# A Minibinder Interface on a Lipocalin-like Domain

The target was a lipocalin-like domain-containing protein from Verrucomicrobiales. Its binding site combined strands presenting small and aliphatic side chains with loops rich in acidic residues.

Target sequence: MKNSSLLSLVLSSMFLLSGTSSRAENLAEILESAGLGTLIGTWVDQDTNGQAISLTYTWRIKDRVLGLSIKAPGDDSEGLIAVDPESGEVMQVSADENGGVGMGQWTEENGVATLILKTVDSDKKEETVKVSHRIENDQLIVGLQNSTTGDAGAITLVRKAE

The starting design was a helical minibinder of 90 residues: DKEKEKRFKKKIDKALKKLETKEEAKKAKKITKKFLEKKAEKGNKDAETALRVGERWRGFGAKGVIKVMLMLVPDLSDEELDKLLKEILQ

A model of the two together, with the target as the first chain:
């Protein structure tokens, strides 16, 4: 359907590869084993240097609670990422300035770490989005596939120049 | 101008909410691109940048892309925006 922009909620993501180990101790260790040890910081689109979108990952509680702040015109969002102590999976919750919320858990699909994010907008419309991301050559590559609408795409982000 | 940005966001969100199908959203994106192409031809650098973003993000949802493109062009007048949004909803 429509309503809230899912762009910022969907891009508020991270992943865990659930391998043979079921008991990673903290989120920082999980990020490192998944190739995301350098995720902390601010990532921006090259075309506008962050005016179109910027993602900022910070530790809200060192090594255990990761914060994601997304800036996009009219679609700012905030998310928290932490490990579910019962399942050992990485959980994510987020909310945007338009009244939308998202909740998700990380999984692996075809060898690619994928967030399954379920979103609800202010009109109570639900969507399910699959989000992948990886770091390659100091670039953050975020892939999106919206199972509800069929939209699919990818964005390559670079570190904010200082 | 923060007040203009909030006003534009509200107008854009309201109009895009009325687009109910994927076909309507794709048509609206084409209309928006054509509008921005005219501004870019007259030398508007923000419109040039918005078009580049729109092309790179073409696999994303059309409504989200339209919103980002329009919000990247701060010198749009209220009249221009209102006219564009009316055309999108036809």
């Amino acid at each position: 359907m429509k309503n809230s922009s899912l762009l910022s909620l969907v891009l508020s993501s991270m992943f865990l590869l659930s391998g043979t180990s079921s008991r990673a101790e903290n989120l920082a260790e999980i990020l490192e084993s998944a190739g995301l040890g350098t995720l902390i910081g601010t990532w921006v689109d090259q075309d506008t240097n962050g005016q179109a979108i910027s993602l900022t990952y910070t530790w809200r509680i060192k090594d255990r609670v990761l914060g994601l702040s997304i800036k996009a015109p009219g679609d700012d969002s905030e998310g928290l990422i932490a490990v579910d102590p019962e399942s050992g999976e990485v959980m994510q919750v987020s909310a945007d300035e338009n009244g939308g919320v998202g909740m998700g858990q990380w999984t692996e699909e075809n060898g690619v770490a994928t967030l399954i994010l379920k979103t609800v907008d202010s009109d109570k419309k639900e969507e399910t989005v699959k989000v992948s991301h990886r770091i390659e050559n100091d670039q953050l590559i975020v892939g999106l596939q919206n199972s509800t609408t069929g939209d699919a795409g990818a964005i390559t982000l670079v570190r904010k120049a200082e | 101008d923060k007040e203009k940005e909030k006003r534009f966001k509200k107008k854009i969100d309201k109009a895009l909410k009325k687009l109910e199908t994927k076909e309507e959203a794709k048509k609206a994106k084409k209309i928006t691109k054509k509008f921005l192409e005219k501004k870019a031809e007259k030398g508007n650098k923000d419109a040039e940048t918005a078009l580049r973003v729109g092309e790179r993000w073409r696999g994303f949802g059309a409504k989200g892309v339209i919103k980002v493109m329009l919000m990247l062009v701060p010198d749009l007048s209220d009249e221009e925006l209102d006219k564009l949004l009316k055309e999108i909803l036809q």

All structures and outcomes described here came from computation, and no affinity was measured. A script chose the swaps, and each variant was built on and compared with the best design so far, called the reference. Residues belong to the binder unless identified as the target's.

## The charged contacts

The K9R+R56K change was predicted to hurt binding. On helix 1, R9 kept the hydrogen bond to target N98 and added one to the backbone of target G74, but left target E97. On helix 3, K56 preserved the salt bridge to target D47. Elsewhere, K67 lost its hold on target G74, and K22 its salt bridge to target D151. The longer arginine may have competed with K67 for the same backbone, although neither swap was tested alone.

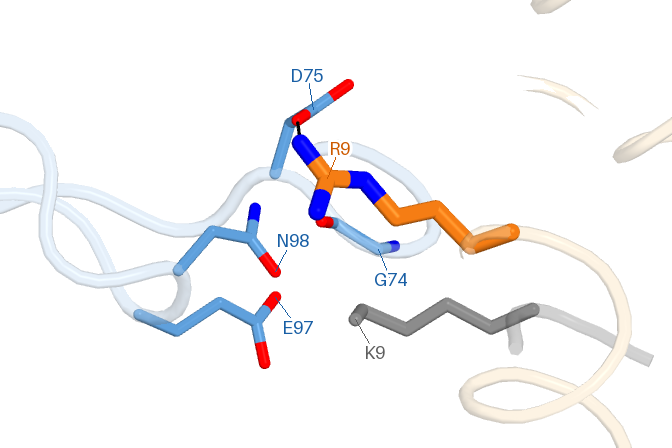
K9R beside target G74, D75, E97 and N98, with the old side chain in gray, the new one in orange and target residues in blue. These views use one predicted model apiece and draw its polar contacts as dashes; the description keeps to bonds found in a majority of the models.

After K22L+R52Y+W57H, the binder was expected to bind far more loosely. In the reference, K22 and R52 paired with target D151 and D47, respectively, while W57 rested against target A52, I53 and I155. The variant could not be placed reliably, so its contacts were unknown. Removing positive charges while putting a polar ring against a nonpolar patch plausibly contributed.

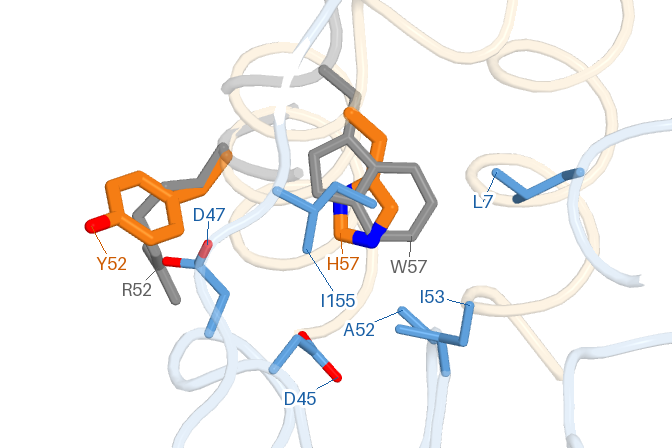
W57H and R52Y, laid onto the reference pose, near target D47, A52, I53 and I155.

K22P was flagged as probably indistinguishable from the reference in predicted binding. The helix 2 lysine had formed a salt bridge with target D151 and a hydrogen bond to the backbone of target T149. Proline only grazed the latter, and R52 also lost its packing against target D47. The lysine's bonds therefore appeared dispensable, but the swap offered no gain and was not kept.

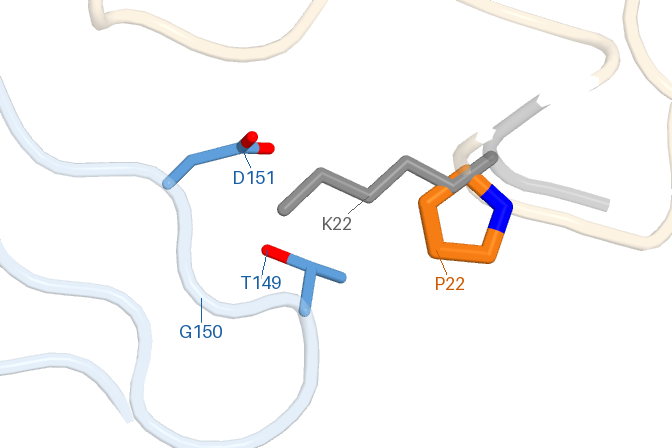
K22P beside target T149, G150 and D151.

## Helix 3 and the target strands

The model suggested that R56K+G59M+F60M hindered recognition of the target. F60 had covered target L144, G153, A154 and I155, while G59 formed a backbone hydrogen bond with target A152. In the variant, the binder shifted: M59 took over that patch and M60 had no stable partner. K56 still paired with target D47 and K9 gained a salt bridge to target E97, but K22 lost its bridge to target D151. Covering the patch from the neighbouring position seemed a poor substitute, although R56K may have shared the cost.

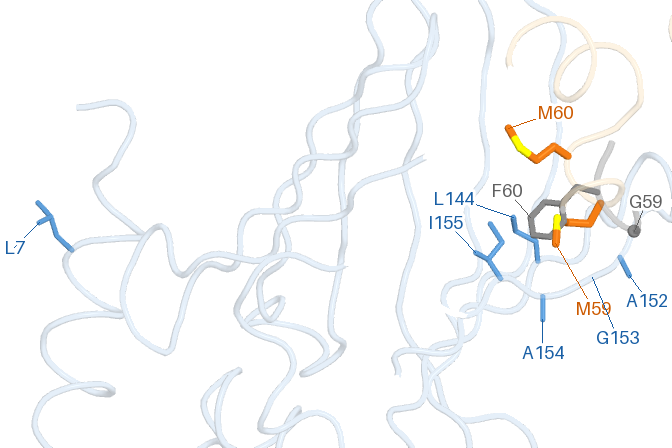
G59M and F60M with target L144 and A152 through I155.

The W57L change was predicted to help binding, and this variant became the reference. Tryptophan had spread across target A52, I53 and I155, whereas leucine settled against target I53 alone. V68 gained contact with target P73, and R52 stopped packing against target D47 while keeping its salt bridge. These contacts did not clearly explain the gain. A smaller side chain that remained hydrophobic may have let the helices seat more comfortably.

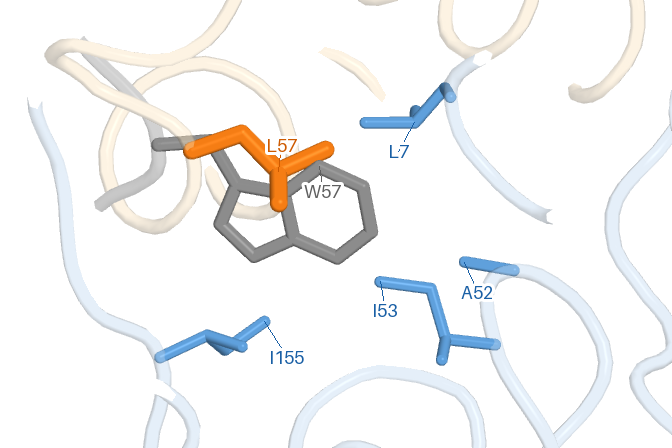
W57L beside target A52, I53 and I155.

## Helix 4 and the neighbouring contacts

After L19R+G61Y+K67N, the modelled binding was far looser, and no dependable arrangement of the complex emerged. In the reference, the loop residue L19 had no lasting target contact and G61 only brushed target D151. K67, on helix 4, donated a hydrogen bond to the backbone of target G74 and paired with target D75. Asparagine, shorter and uncharged, could not supply that salt bridge, although replacing a loop glycine with tyrosine may also have strained the binder.

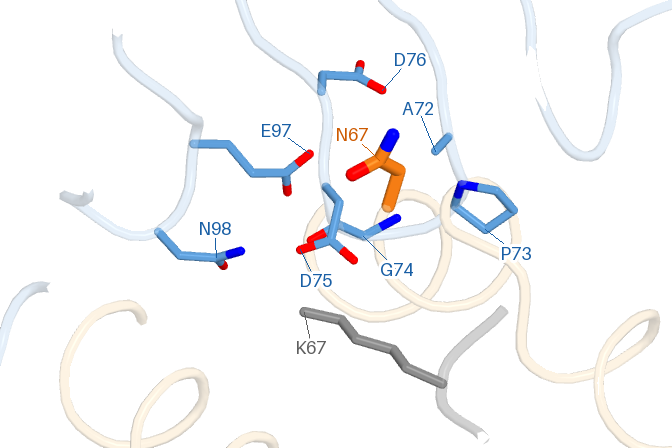
K67N, laid onto the reference pose, near target P73, G74 and D75.

T21I+R52K+G59F was flagged by the prediction as probably far looser than the reference. T21 had only skimmed target M1, R52 had paired with target D47, and G59 had bonded backbone to backbone with target A152. The variant's placement was too uncertain to read new contacts. Glycine lets backbones approach closely, so phenylalanine may have crowded the strand. This reading fitted the earlier G59M variant, but neither swap was isolated.

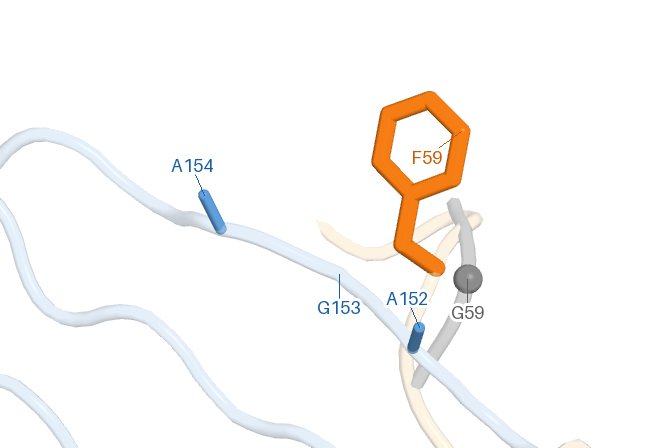
G59F, laid onto the reference pose, beside target A152, G153 and A154.

The model suggested that F60L+K67H greatly hindered recognition. L60 kept contact with target L7 but left the strand patch around target L144 and I155. H67 still touched target G74, without lysine's hydrogen bond or its salt bridge to target D75. Helix 3 also rearranged its hydrogen bonds, with R56 reaching target A154, R58 reaching target A152, and G59 moving to target N146, while K22 lost its polar contacts. Both the nonpolar patch and the acidic loop thus appeared less well engaged.

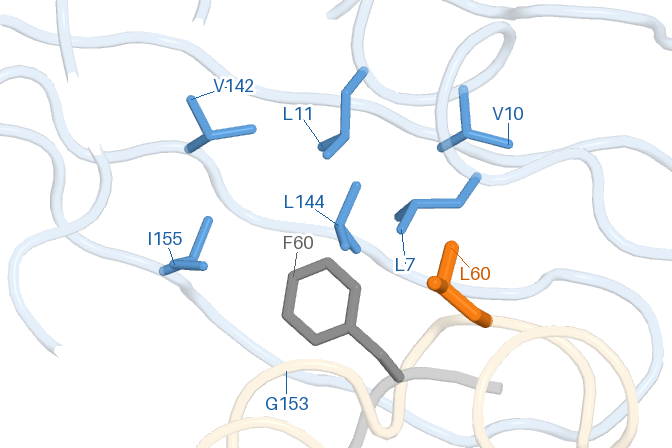
F60L among target L7, L144, G153 and I155.

The K67H change alone was predicted to hurt binding severely, leaving no trustworthy model of the complex. Histidine is shorter than lysine and mostly uncharged at neutral pH, so it probably could not serve both target G74 and D75. This swap could have accounted for the preceding loss, which left the effect of F60L unresolved.

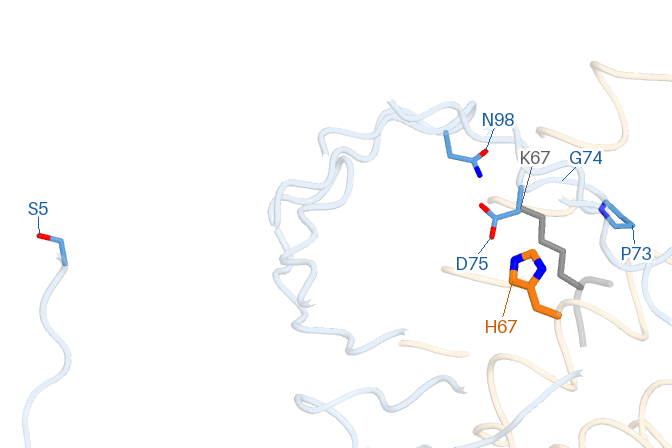
K67H near target P73, G74, D75 and N98.

After K22R+V68I, the binder was expected to bind more tightly, and both swaps joined W57L in the reference. R22 kept lysine's bonds to target T149 and D151, while I68, like valine, lay against target P73. Unchanged partners left the gain unexplained. Arginine's broader charged group or isoleucine's extra carbon may have refined an existing fit.

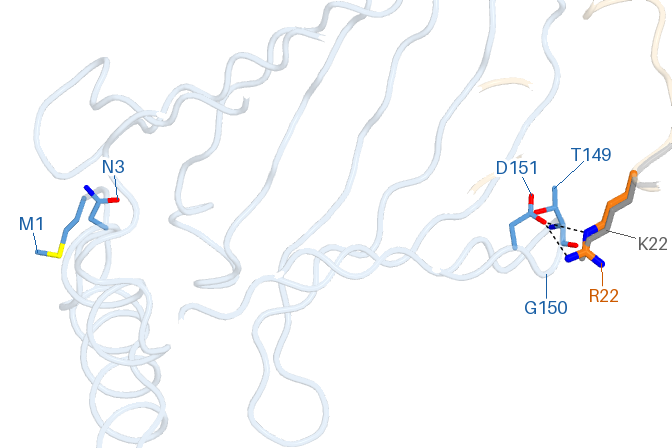
K22R beside target T149, G150 and D151.

K14E+L72A was flagged as probably far looser in computed binding, with no reliable placement on the target. K14 had made no persistent target contact, whereas L72 had leaned on target Q51 and A52. Alanine probably removed much of that helix 4 packing. The charge reversal on helix 1 may also have reduced attraction to the acidic site.

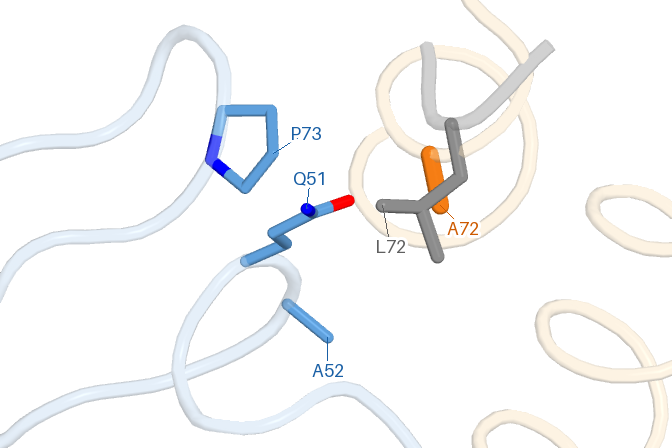
L72A near target Q51, A52 and P73.

## The helix 3 face and the periphery

The model suggested that R52E+L57Q strongly hindered recognition, and the new contacts could not be assigned with confidence. R52 had formed a salt bridge with target D47, which glutamate would tend to repel. L57 had met target I53, a nonpolar partner for which glutamine's amide was poorly suited. Either mismatch could have contributed.

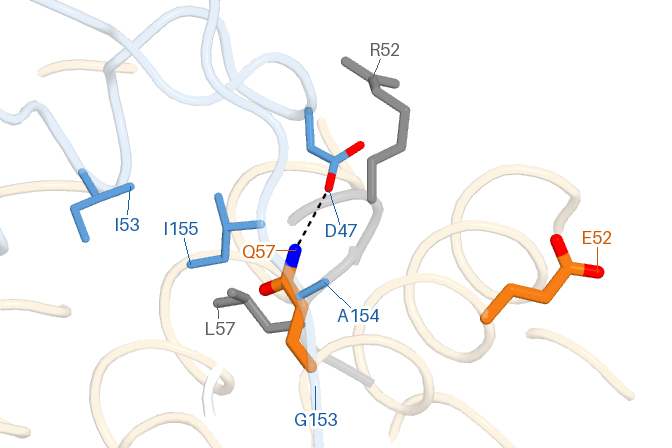
L57Q and R52E with target D47, I53 and I155.

The R22Y+F60Y+G61A change was predicted to hurt binding. Y22 gave up arginine's bonds and only grazed target T149, while A61 lay lightly against target E127. Y60 left the strand patch and hydrogen-bonded to target D75, which lost its salt bridge with K67. New backbone bonds from E20 to target K125 and from R56 to target A154 accompanied the loss of the G59 bond. The tyrosine hydroxyl may have favored a polar partner at the expense of the established arrangement.

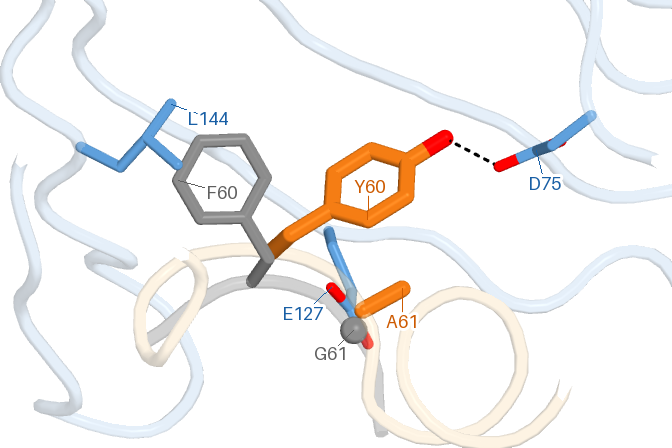
F60Y and G61A near target D75, E127 and L144, with the old binder laid onto the new pose.

After D1S, the binder was expected to bind much as before, and the reference stood. Neither aspartate nor serine made a lasting target contact from the amino terminus, consistent with a position outside the interface.

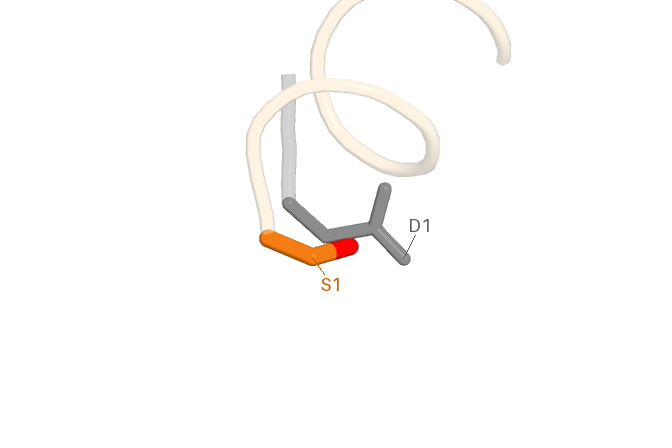
D1S, with no target residue close enough to be drawn.

K26E+F60I+S77T was flagged by the prediction as probably tighter than the reference and was carried forward. I60 retained target L144 and I155 but released target G153 and A154. The G59 backbone bond disappeared, while R22 bonded to the backbone of target G150, V53 reached target D47 and R56 reached target Q46. Positions 26 and 77 had no stable target contacts before or after. A compact isoleucine may have allowed a better seating, although indirect effects of the other swaps could not be excluded.

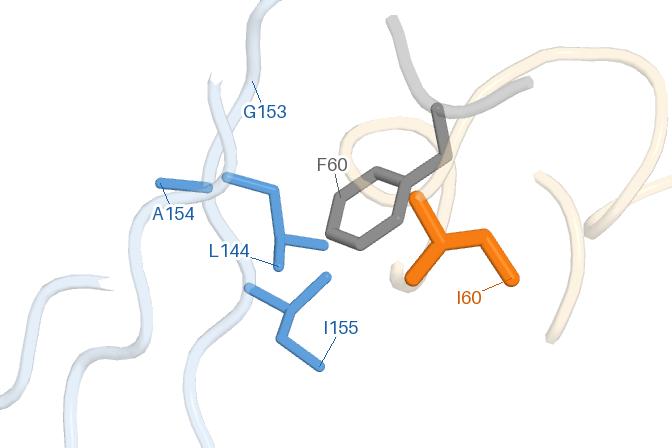
F60I beside target L144, G153, A154 and I155.

## The interface as a whole

The best design carried K22R+K26E+W57L+F60I+V68I+S77T. Its interface was modelled with confidence, and its predicted binding was far better than that of the starting design.

Final sequence: DKEKEKRFKKKIDKALKKLETREEAEKAKKITKKFLEKKAEKGNKDAETALRVGERLRGIGAKGVIKIMLMLVPDLTDEELDKLLKEILQ

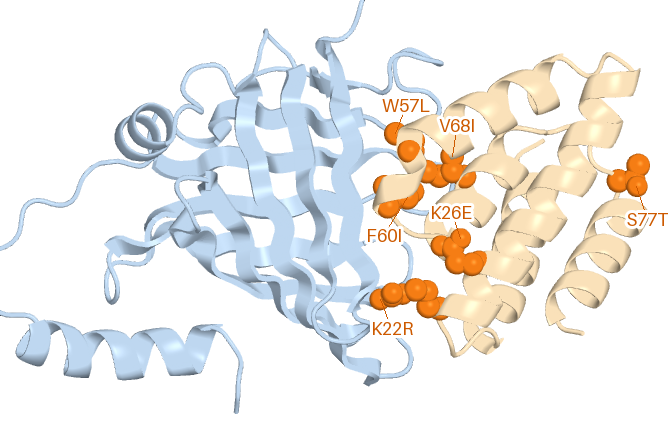
The final complex, with the target in pale blue, the binder in pale orange and the side chains that differ from the start as orange spheres.

The predictions favored aliphatic side chains of moderate size on helix 3, with leucine at 57 against target I53 and I155 and isoleucine at 60 against target L144 and I155. On helix 4, M71 and L72 extended the packing to target P73, Q51 and A52. Around these contacts, the favored design set positive charges against target acids: K67 at target D75, R52 and R56 at target D47, and the untested K17 at target D123. Lysine at 67 had the clearest individual support, whereas position 22 accommodated arginine but also tolerated losing its charge.

The predictions disfavored histidine at 67. With less certainty, because the swaps came in combinations, they also argued against polar residues at 57, tyrosine at 60, bulk in place of G59 or G61, loss of positive charge at 52, and shortening L72.